Student: The target is a putative pterin-4-alpha-carbinolamine dehydratase from Paenibacillaceae.

Target sequence: MGSQSVRLEPAVIDERLSELEGWERTDGQWIERVFRLNSFPAAIQWVNTIAEQAEVMNHHPRIVIDYKRVTVQLTTHDANGLTERDLFAARQFNARFETFG

Starting minibinder: SEVEEELEKLLEEFLEAMKEIVEYYVKALKKSFSEELIREFYKKAEKIYDKVAAKIKELAKDPEIKRKYMKKANDIYFDQLDKFNAEVEEIKKQ

Structure prediction before any mutation:
């Protein structure tokens, strides 16, 4: 019997986000962070790094590229909300960003 | 290969460490439920994961081997977290 990700309560999400630099909860039960890069090629390289991490986690964000800004948005569609997988992914993206470049 | 055998042993140790903290914190929560214990569980789980991830990156020079074992580590991690969360939800119903 496989376990499924449990949808987290908003209060739990908000407390956990206080430890995740740059991530905010948005309408529709998503969290997001805007990453600002020094150039468009750096933004594209960052997107590729995000893609590699997403494959490892088997958990994929929505990515919006606006020139030097990359918005990464996370949710768990099967849970109709946010789960531990979203918070984990946010932490991994922050960790990867700290050593990016 | 020798590096893959070492990585498999590392994953076995990782699984056992995760099982130990899941069992410990579920037992503690059944005795006295608190959000602080849940936060402590996640902090310990993240620490164990970070150590394993760092060791995989150190041992696996081949990118394909690194991706393979990082994926295996993530699968183990979330299987154990899912078990913990399911237990917490059962405790909350009581």
């Amino acid at each position: 019997m496989g376990s499924q990700s449990v949808r987290l309560e908003p209060a739990v999400i908000d407390e956990r986000l206080s430890e995740l630099e740059g991530w905010e909860r948005t309408d529709g039960q998503w969290i997001e962070r805007v990453f600002r890069l020094n150039s468009f090629p750096a933004a594209i390289q960052w997107v590729n790094t995000i893609a590699e991490q997403a494959e490892v986690m088997n958990h994929h964000p929505r990515i919006v590229i606006d020139y030097k800004r990359v918005t990464v948005q996370l949710t768990t569609h099967d849970a109709n909300g946010l789960t531990e997988r979203d918070l984990f992914a946010a932490r991994q993206f922050n960790a990867r960003f700290e050593t990016f470049g | 290969s020798e590096v893959e055998e070492e990585l498999e042993k590392l994953l076995e140790e990782f699984l056992e460490a995760m099982k130990e903290i899941v069992e410990y914190y579920v037992k503690a929560l059944k005795k006295s439920f608190s959000e602080e214990l849940i936060r402590e569980f996640y902090k310990k789980a993240e620490k164990i994961y970070d150590k394993v991830a760092a060791k995989i990156k150190e041992l696996a020079k081949d990118p394909e081997i690194k991706r393979k074992y990082m994926k295996k580590a993530n699968d183990i991690y979330f299987d154990q977290l899912d078990k913990f969360n399911a237990e917490v939800e059962e405790i909350k119903k009581q």

Tutor: All structures and binding effects here are predicted by computer, not measured.

Student: The binder's Y77, in helix 3, packs against target F88. What does Y77F do?

Tutor: It ranks worse. The ring still meets F88, though binder E89 loses touch with target V6. The contacts don't show why the hydroxyl would matter.

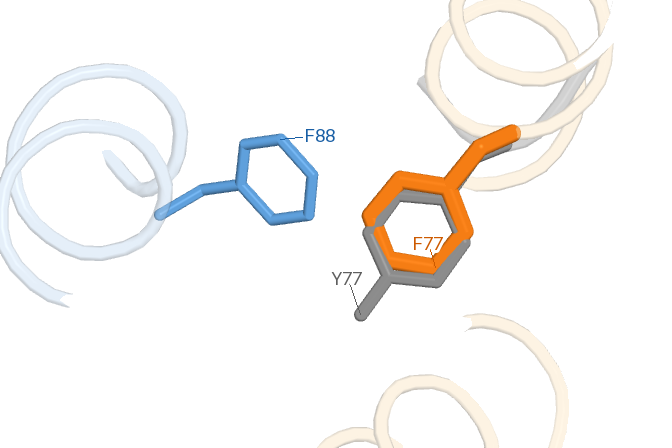
Y77F beside target F88, with the old side chain in gray, the new one in orange and target residues in blue. Here and below, any dashes link polar atoms that lie close in one sampled model; the discussion ignores those that don't recur across predictions.

Student: D82, also in helix 3, touches target S3 and forms a salt bridge with R85. What about D82E?

Tutor: That is predicted to be neutral, and the parent stays. Glutamate keeps the bridge and trades S3 for Q4, so either length of acid seems to serve.

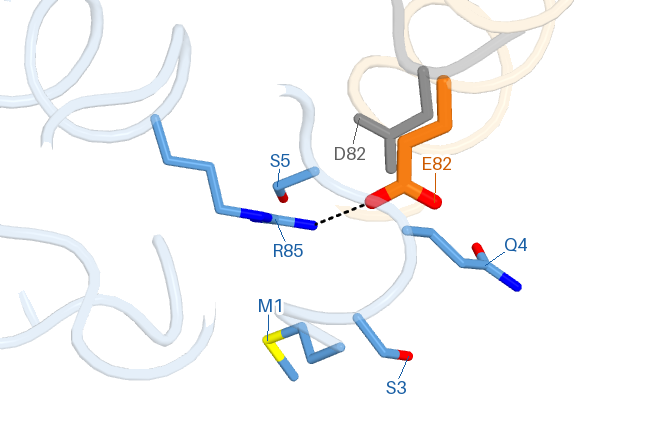
D82E with target S3, Q4 and R85.

Student: What if D50W, F78Y and N85W come together? D50, in helix 2, pairs with target R91; in helix 3, F78 lies against target E84, R85 and F88, and N85 against V6.

Tutor: The set is computed to be very unfavorable, with no reliable binding pose. Lost charge pairing or added bulk could be responsible.

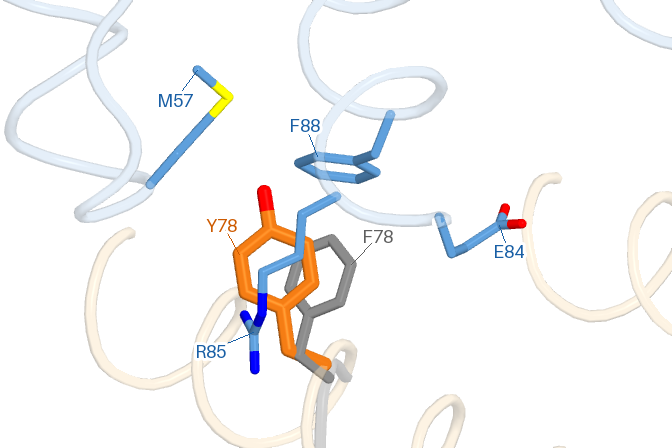
F78Y overlaid on the parent's pose, with target E84, R85 and F88.

Student: And E46R, D50N and M70P? E46, in helix 2, bridges target R16 and R91 near E84, D50 also bridges R91, and M70 grazes target V56.

Tutor: This design ranks far worse. R46 presses against the like-charged target R16, N50 has no lasting contact, and binder K43 loses its bridge to target E19. Removing acids opposite arginines probably hurts, as might a proline in helix 3.

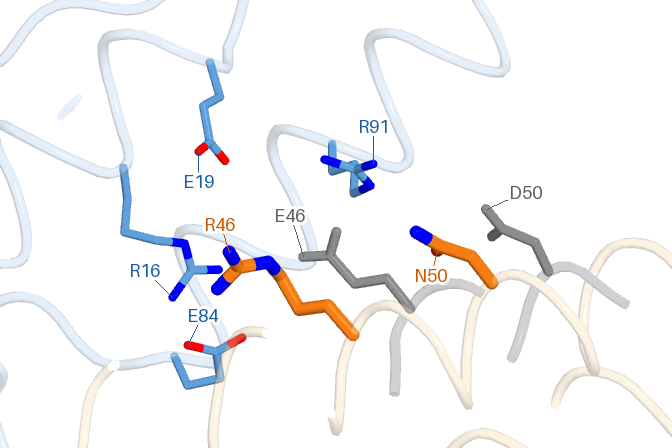
E46R and D50N with target R16, E19, E84 and R91.

Student: Suppose those same E46 and M70 change through E46W and M70I, along with K71I, where the lysine brushes target E55 and V56.

Tutor: The combination is predicted to be harmful. W46 spreads over target R16, L20, L87 and R91 and hydrogen-bonds to E84, while I71 rests on V56. The extra packing may not repay the lost salt bridges, but no substitution is isolated.

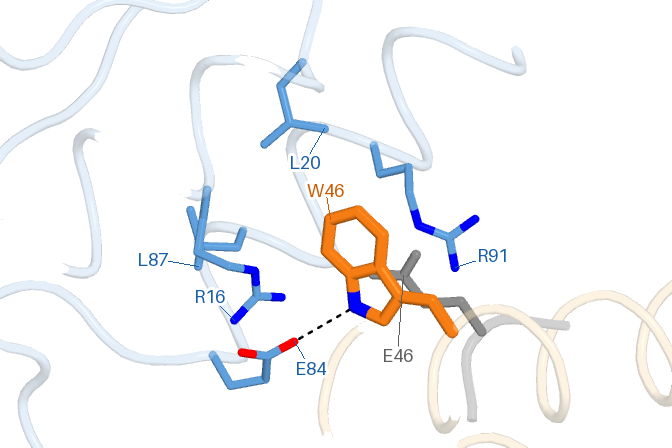
E46W with target R16, L20, E84, L87 and R91.

Student: What about K71N alone, at that light contact with E55 and V56?

Tutor: It is predicted to be strongly deleterious. N71 only skims target E55, V56 and N58. Elsewhere some polar contacts form, but E46 loses target R16, and N85 and E89 leave target V6. Asparagine is short and a poor helix former, so it may unsettle helix 3.

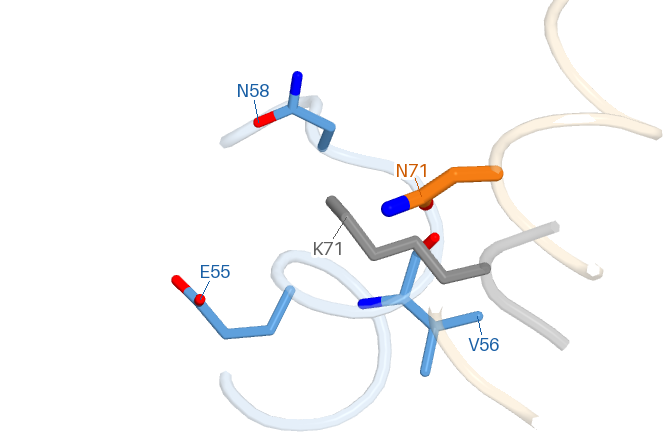
K71N with target E55, V56 and N58.

Student: And F78Y by itself, where the ring meets target E84, R85 and F88?

Tutor: It ranks far worse, and no dependable pose emerges. The site probably cannot accommodate the added hydroxyl. This substitution could alone account for the result of the earlier set containing it.

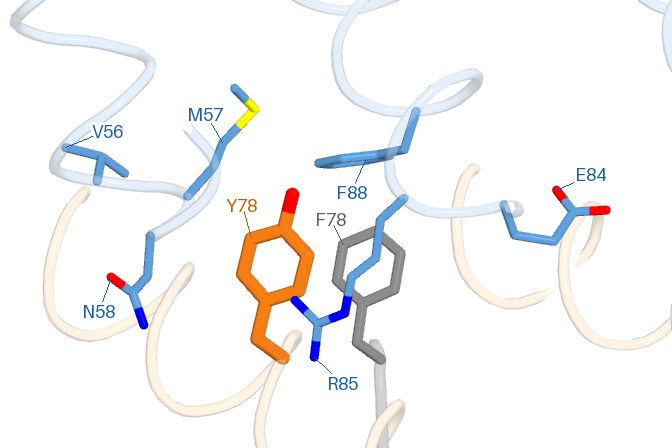
F78Y with target M57, E84, R85 and F88.

Student: How do E46L, K51E and K57E fare? E46 bridges target R16 and R91, while both lysines, in helix 2, make no steady contact.

Tutor: They are computed to be favorable, and this becomes the parent. L46 packs against target F88 and R91 and binder N74 against V56, though the K43 bridge to target E19 goes. The new glutamates make no lasting contact, but their charge may suit the target's arginines from a distance. The credit cannot be divided.

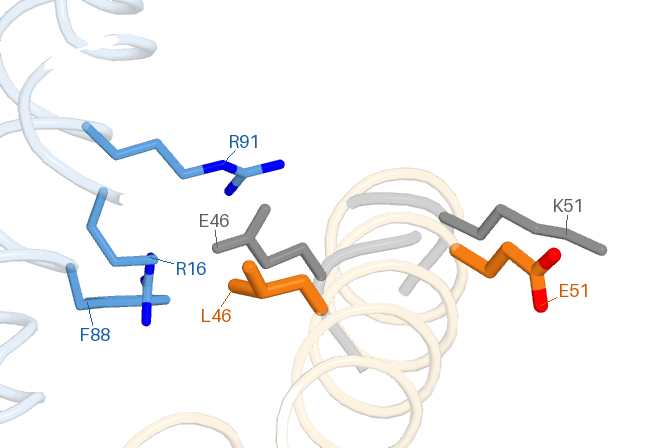
E46L and K51E with target R16, F88 and R91.

Student: What of K71M, F78L and A86L in helix 3? K71 now rests on target E55 and V56, F78 on E84, R85 and F88, and A86 has no steady partner.

Tutor: The design ranks better, and all three carry forward. M71 lies on target V56, L78 keeps the ring's partners, and L86 reaches V6. Binder N74 moves onto target F88 as L46 leaves it. Hydrophobic side chains covering the valines plausibly help, though none is tested alone.

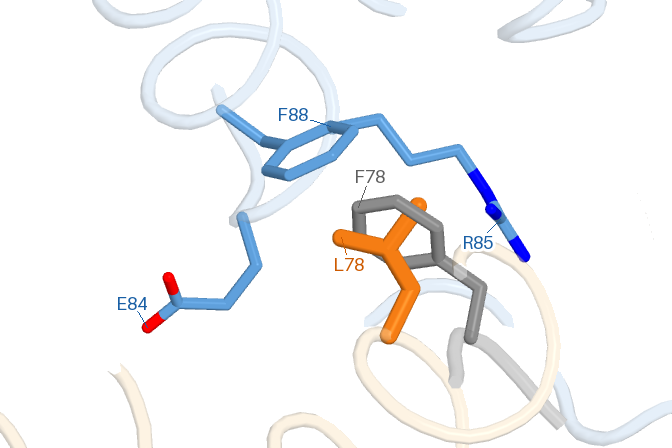
F78L with target E84, R85 and F88.

Student: Then R67K, N74D and L78D? R67 just reaches target V56, N74 touches F88, and L78 sits against E84, R85 and F88.

Tutor: These are predicted to be very harmful, leaving no trustworthy pose. A likely reason is the charge placed against target F88 and near the acidic E84.

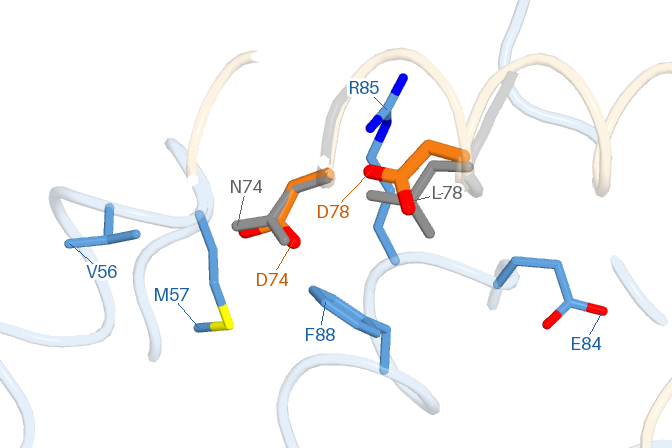
L78D and N74D overlaid on the parent's pose, with target V56, E84, R85 and F88.

Student: What about S32D, R39E and Y42R? S32 is in a loop with no steady contact; in helix 2, R39 pairs with target E15 and Y42 lies on R16.

Tutor: Together they are predicted to be harmless, and the parent stays. E39 sits near target E19 and R42 near R16, both like-charge pairings, while binder E35's similar pairing with target E15 disappears. This edge seems forgiving, or the effects offset each other.

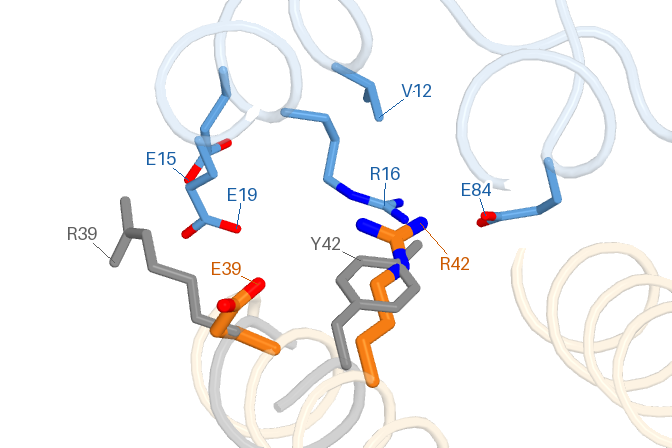
Y42R and R39E with target E15, R16 and E19.

Student: And L46W, Y49W and L81K? L46 contacts target R91, Y49 in helix 2 contacts F88, and L81 in helix 3 contacts E84.

Tutor: That design ranks far worse, and the pose shifts. W46 covers target R16, L87, F88 and R91, and W49 stays on F88, but K81 hardly reaches E84 and binder N74 leaves F88. The larger rings may pry the binder out of place.

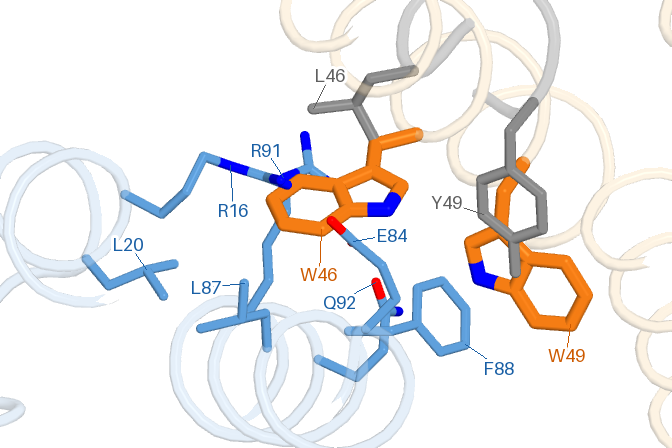
L46W and Y49W with target R16, L87, F88 and R91.

Student: What happens with L46E, Y77R and D79P? L46 leans on target R91 and Y77 on F88, while D79, in helix 3, hydrogen-bonds to target S3 and bridges R85.

Tutor: The result is computed to be highly unfavorable, without a credible pose. Proline could break the helix, and arginine may be a poor substitute for the ring beside F88.

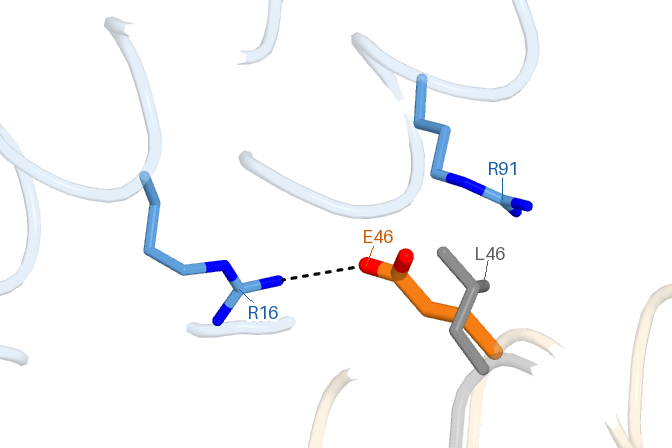
L46E with target R16 and R91.

Student: And L46E with N74W and Y77V? The leucine touches target R91, and the other two touch F88.

Tutor: They are predicted to be strongly deleterious. E46 bridges R91, V77 still meets F88, and W74 contacts target M57, F88, A89 and Q92. However, binder L78 loses E84 and F88, and D79 loses R85, suggesting that the tryptophan crowds helix 3 away from its site.

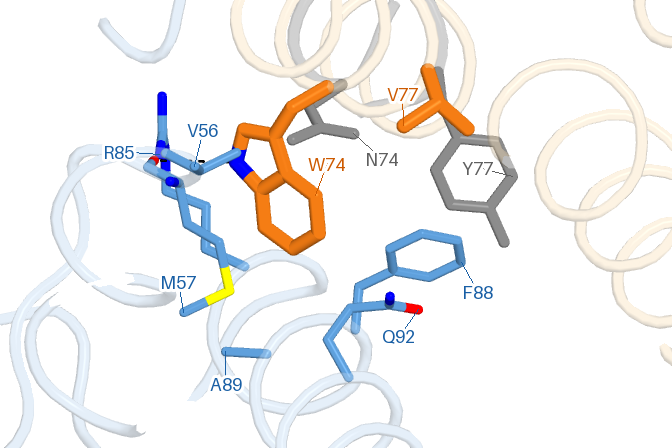
N74W and Y77V with target M57, F88, A89 and Q92.

Student: What does L46E do alone, against target R91?

Tutor: It is predicted to be beneficial and becomes the parent. The restored glutamate keeps the packing on R91 and adds a salt bridge. Binder Y42 hydrogen-bonds to target R16 and E84, and K43 regains E19. The two previous designs therefore probably suffer from their other substitutions, and the earlier gain with E46L may owe more to K51E and K57E.

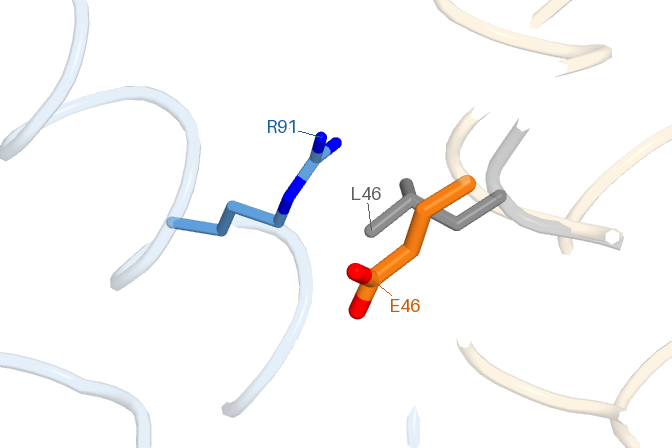
L46E with target R91.

Student: K43, in helix 2, now bridges target E19. What about K43I?

Tutor: It ranks about the same, so the parent stays. Isoleucine makes no lasting contact, while binder Y42 gains packing on target E84. The bridge appears dispensable.

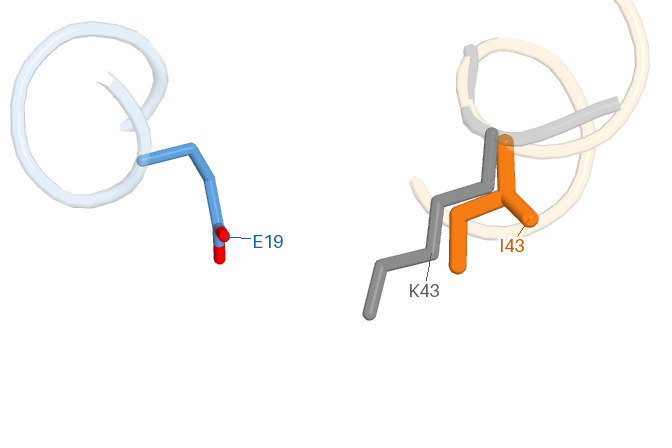
K43I with target E19.

Student: And D79N, where the aspartate hydrogen-bonds to target S3?

Tutor: The prediction is neutral, and the parent is unchanged. N79 only brushes target S3 and R85, so that hydrogen bond probably contributes little.

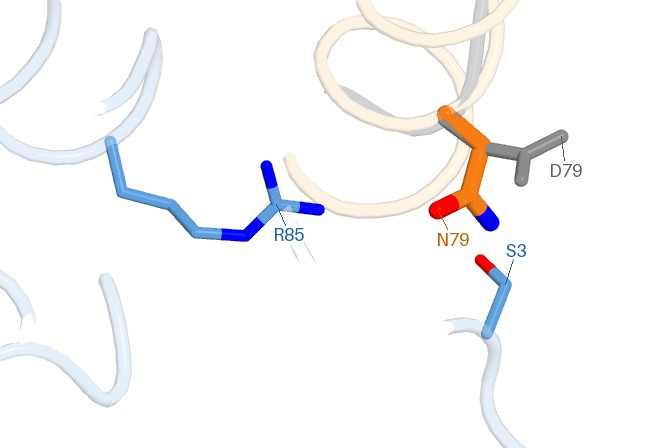
D79N with target S3 and R85.

Student: What if Y42E and D82H join D79N? Y42 hydrogen-bonds to target R16 and E84, D79 to S3, and D82 touches V6 and bridges R85.

Tutor: The set is computed to be unfavorable. E42 bridges R16 but sits near the acidic E84, N79 has no steady partner, and H82 trades R85 and V6 for target Q4 and S5. Since D79N alone is neutral, the cost probably involves the other two, perhaps through leaving R85 without either aspartate.

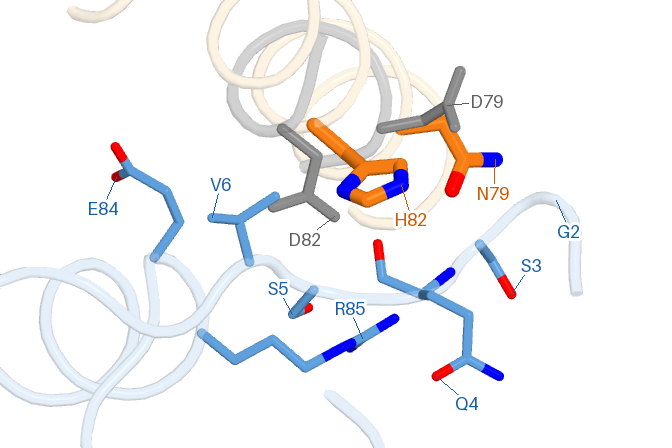
D82H and D79N with target S3, Q4, S5 and R85.

Student: Which design is best overall?

Tutor: The one made by L46E alone. It ranks far better than the start, has a confidently predicted interface, and carries K51E, K57E, K71M, F78L and A86L.

Final sequence: SEVEEELEKLLEEFLEAMKEIVEYYVKALKKSFSEELIREFYKKAEKIYDEVAAKIEELAKDPEIKRKYMMKANDIYLDQLDKFNLEVEEIKKQ

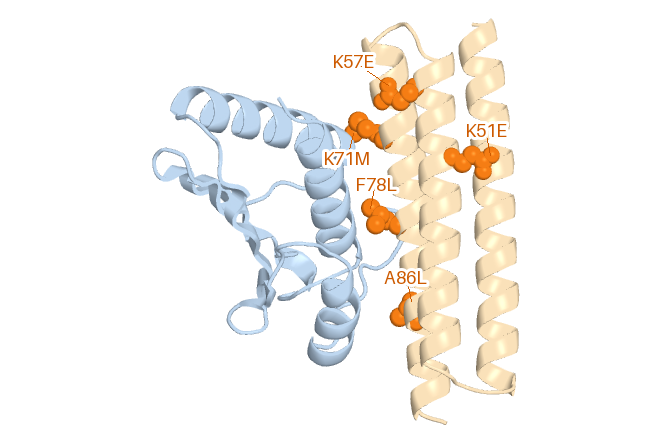
The final complex, with the target in pale blue, the binder in pale orange and side chains that differ from the start as orange spheres.

Student: What does this target want from a binder?

Tutor: The predictions favor a snug, largely nonpolar surface around target F88, supplied by binder Y49, N74, Y77 and L78, with L81 against target E84. Position 78 suits leucine or phenylalanine, and 77 prefers tyrosine to phenylalanine. They also favor acids facing the arginines: binder E46 and D50 for target R91, and aspartate or glutamate at 82 for R85. Hydrophobic M71 and L86 cover target V56 and V6, though their support comes only from a combined change. Binder positions 39, 43 and 79 look more tolerant of substitution.

The predictions argue against tyrosine at 78 and asparagine at 71. On weaker evidence, from grouped substitutions, they also disfavor interface tryptophans, prolines in helix 3, arginine at 46 and new charges against target F88.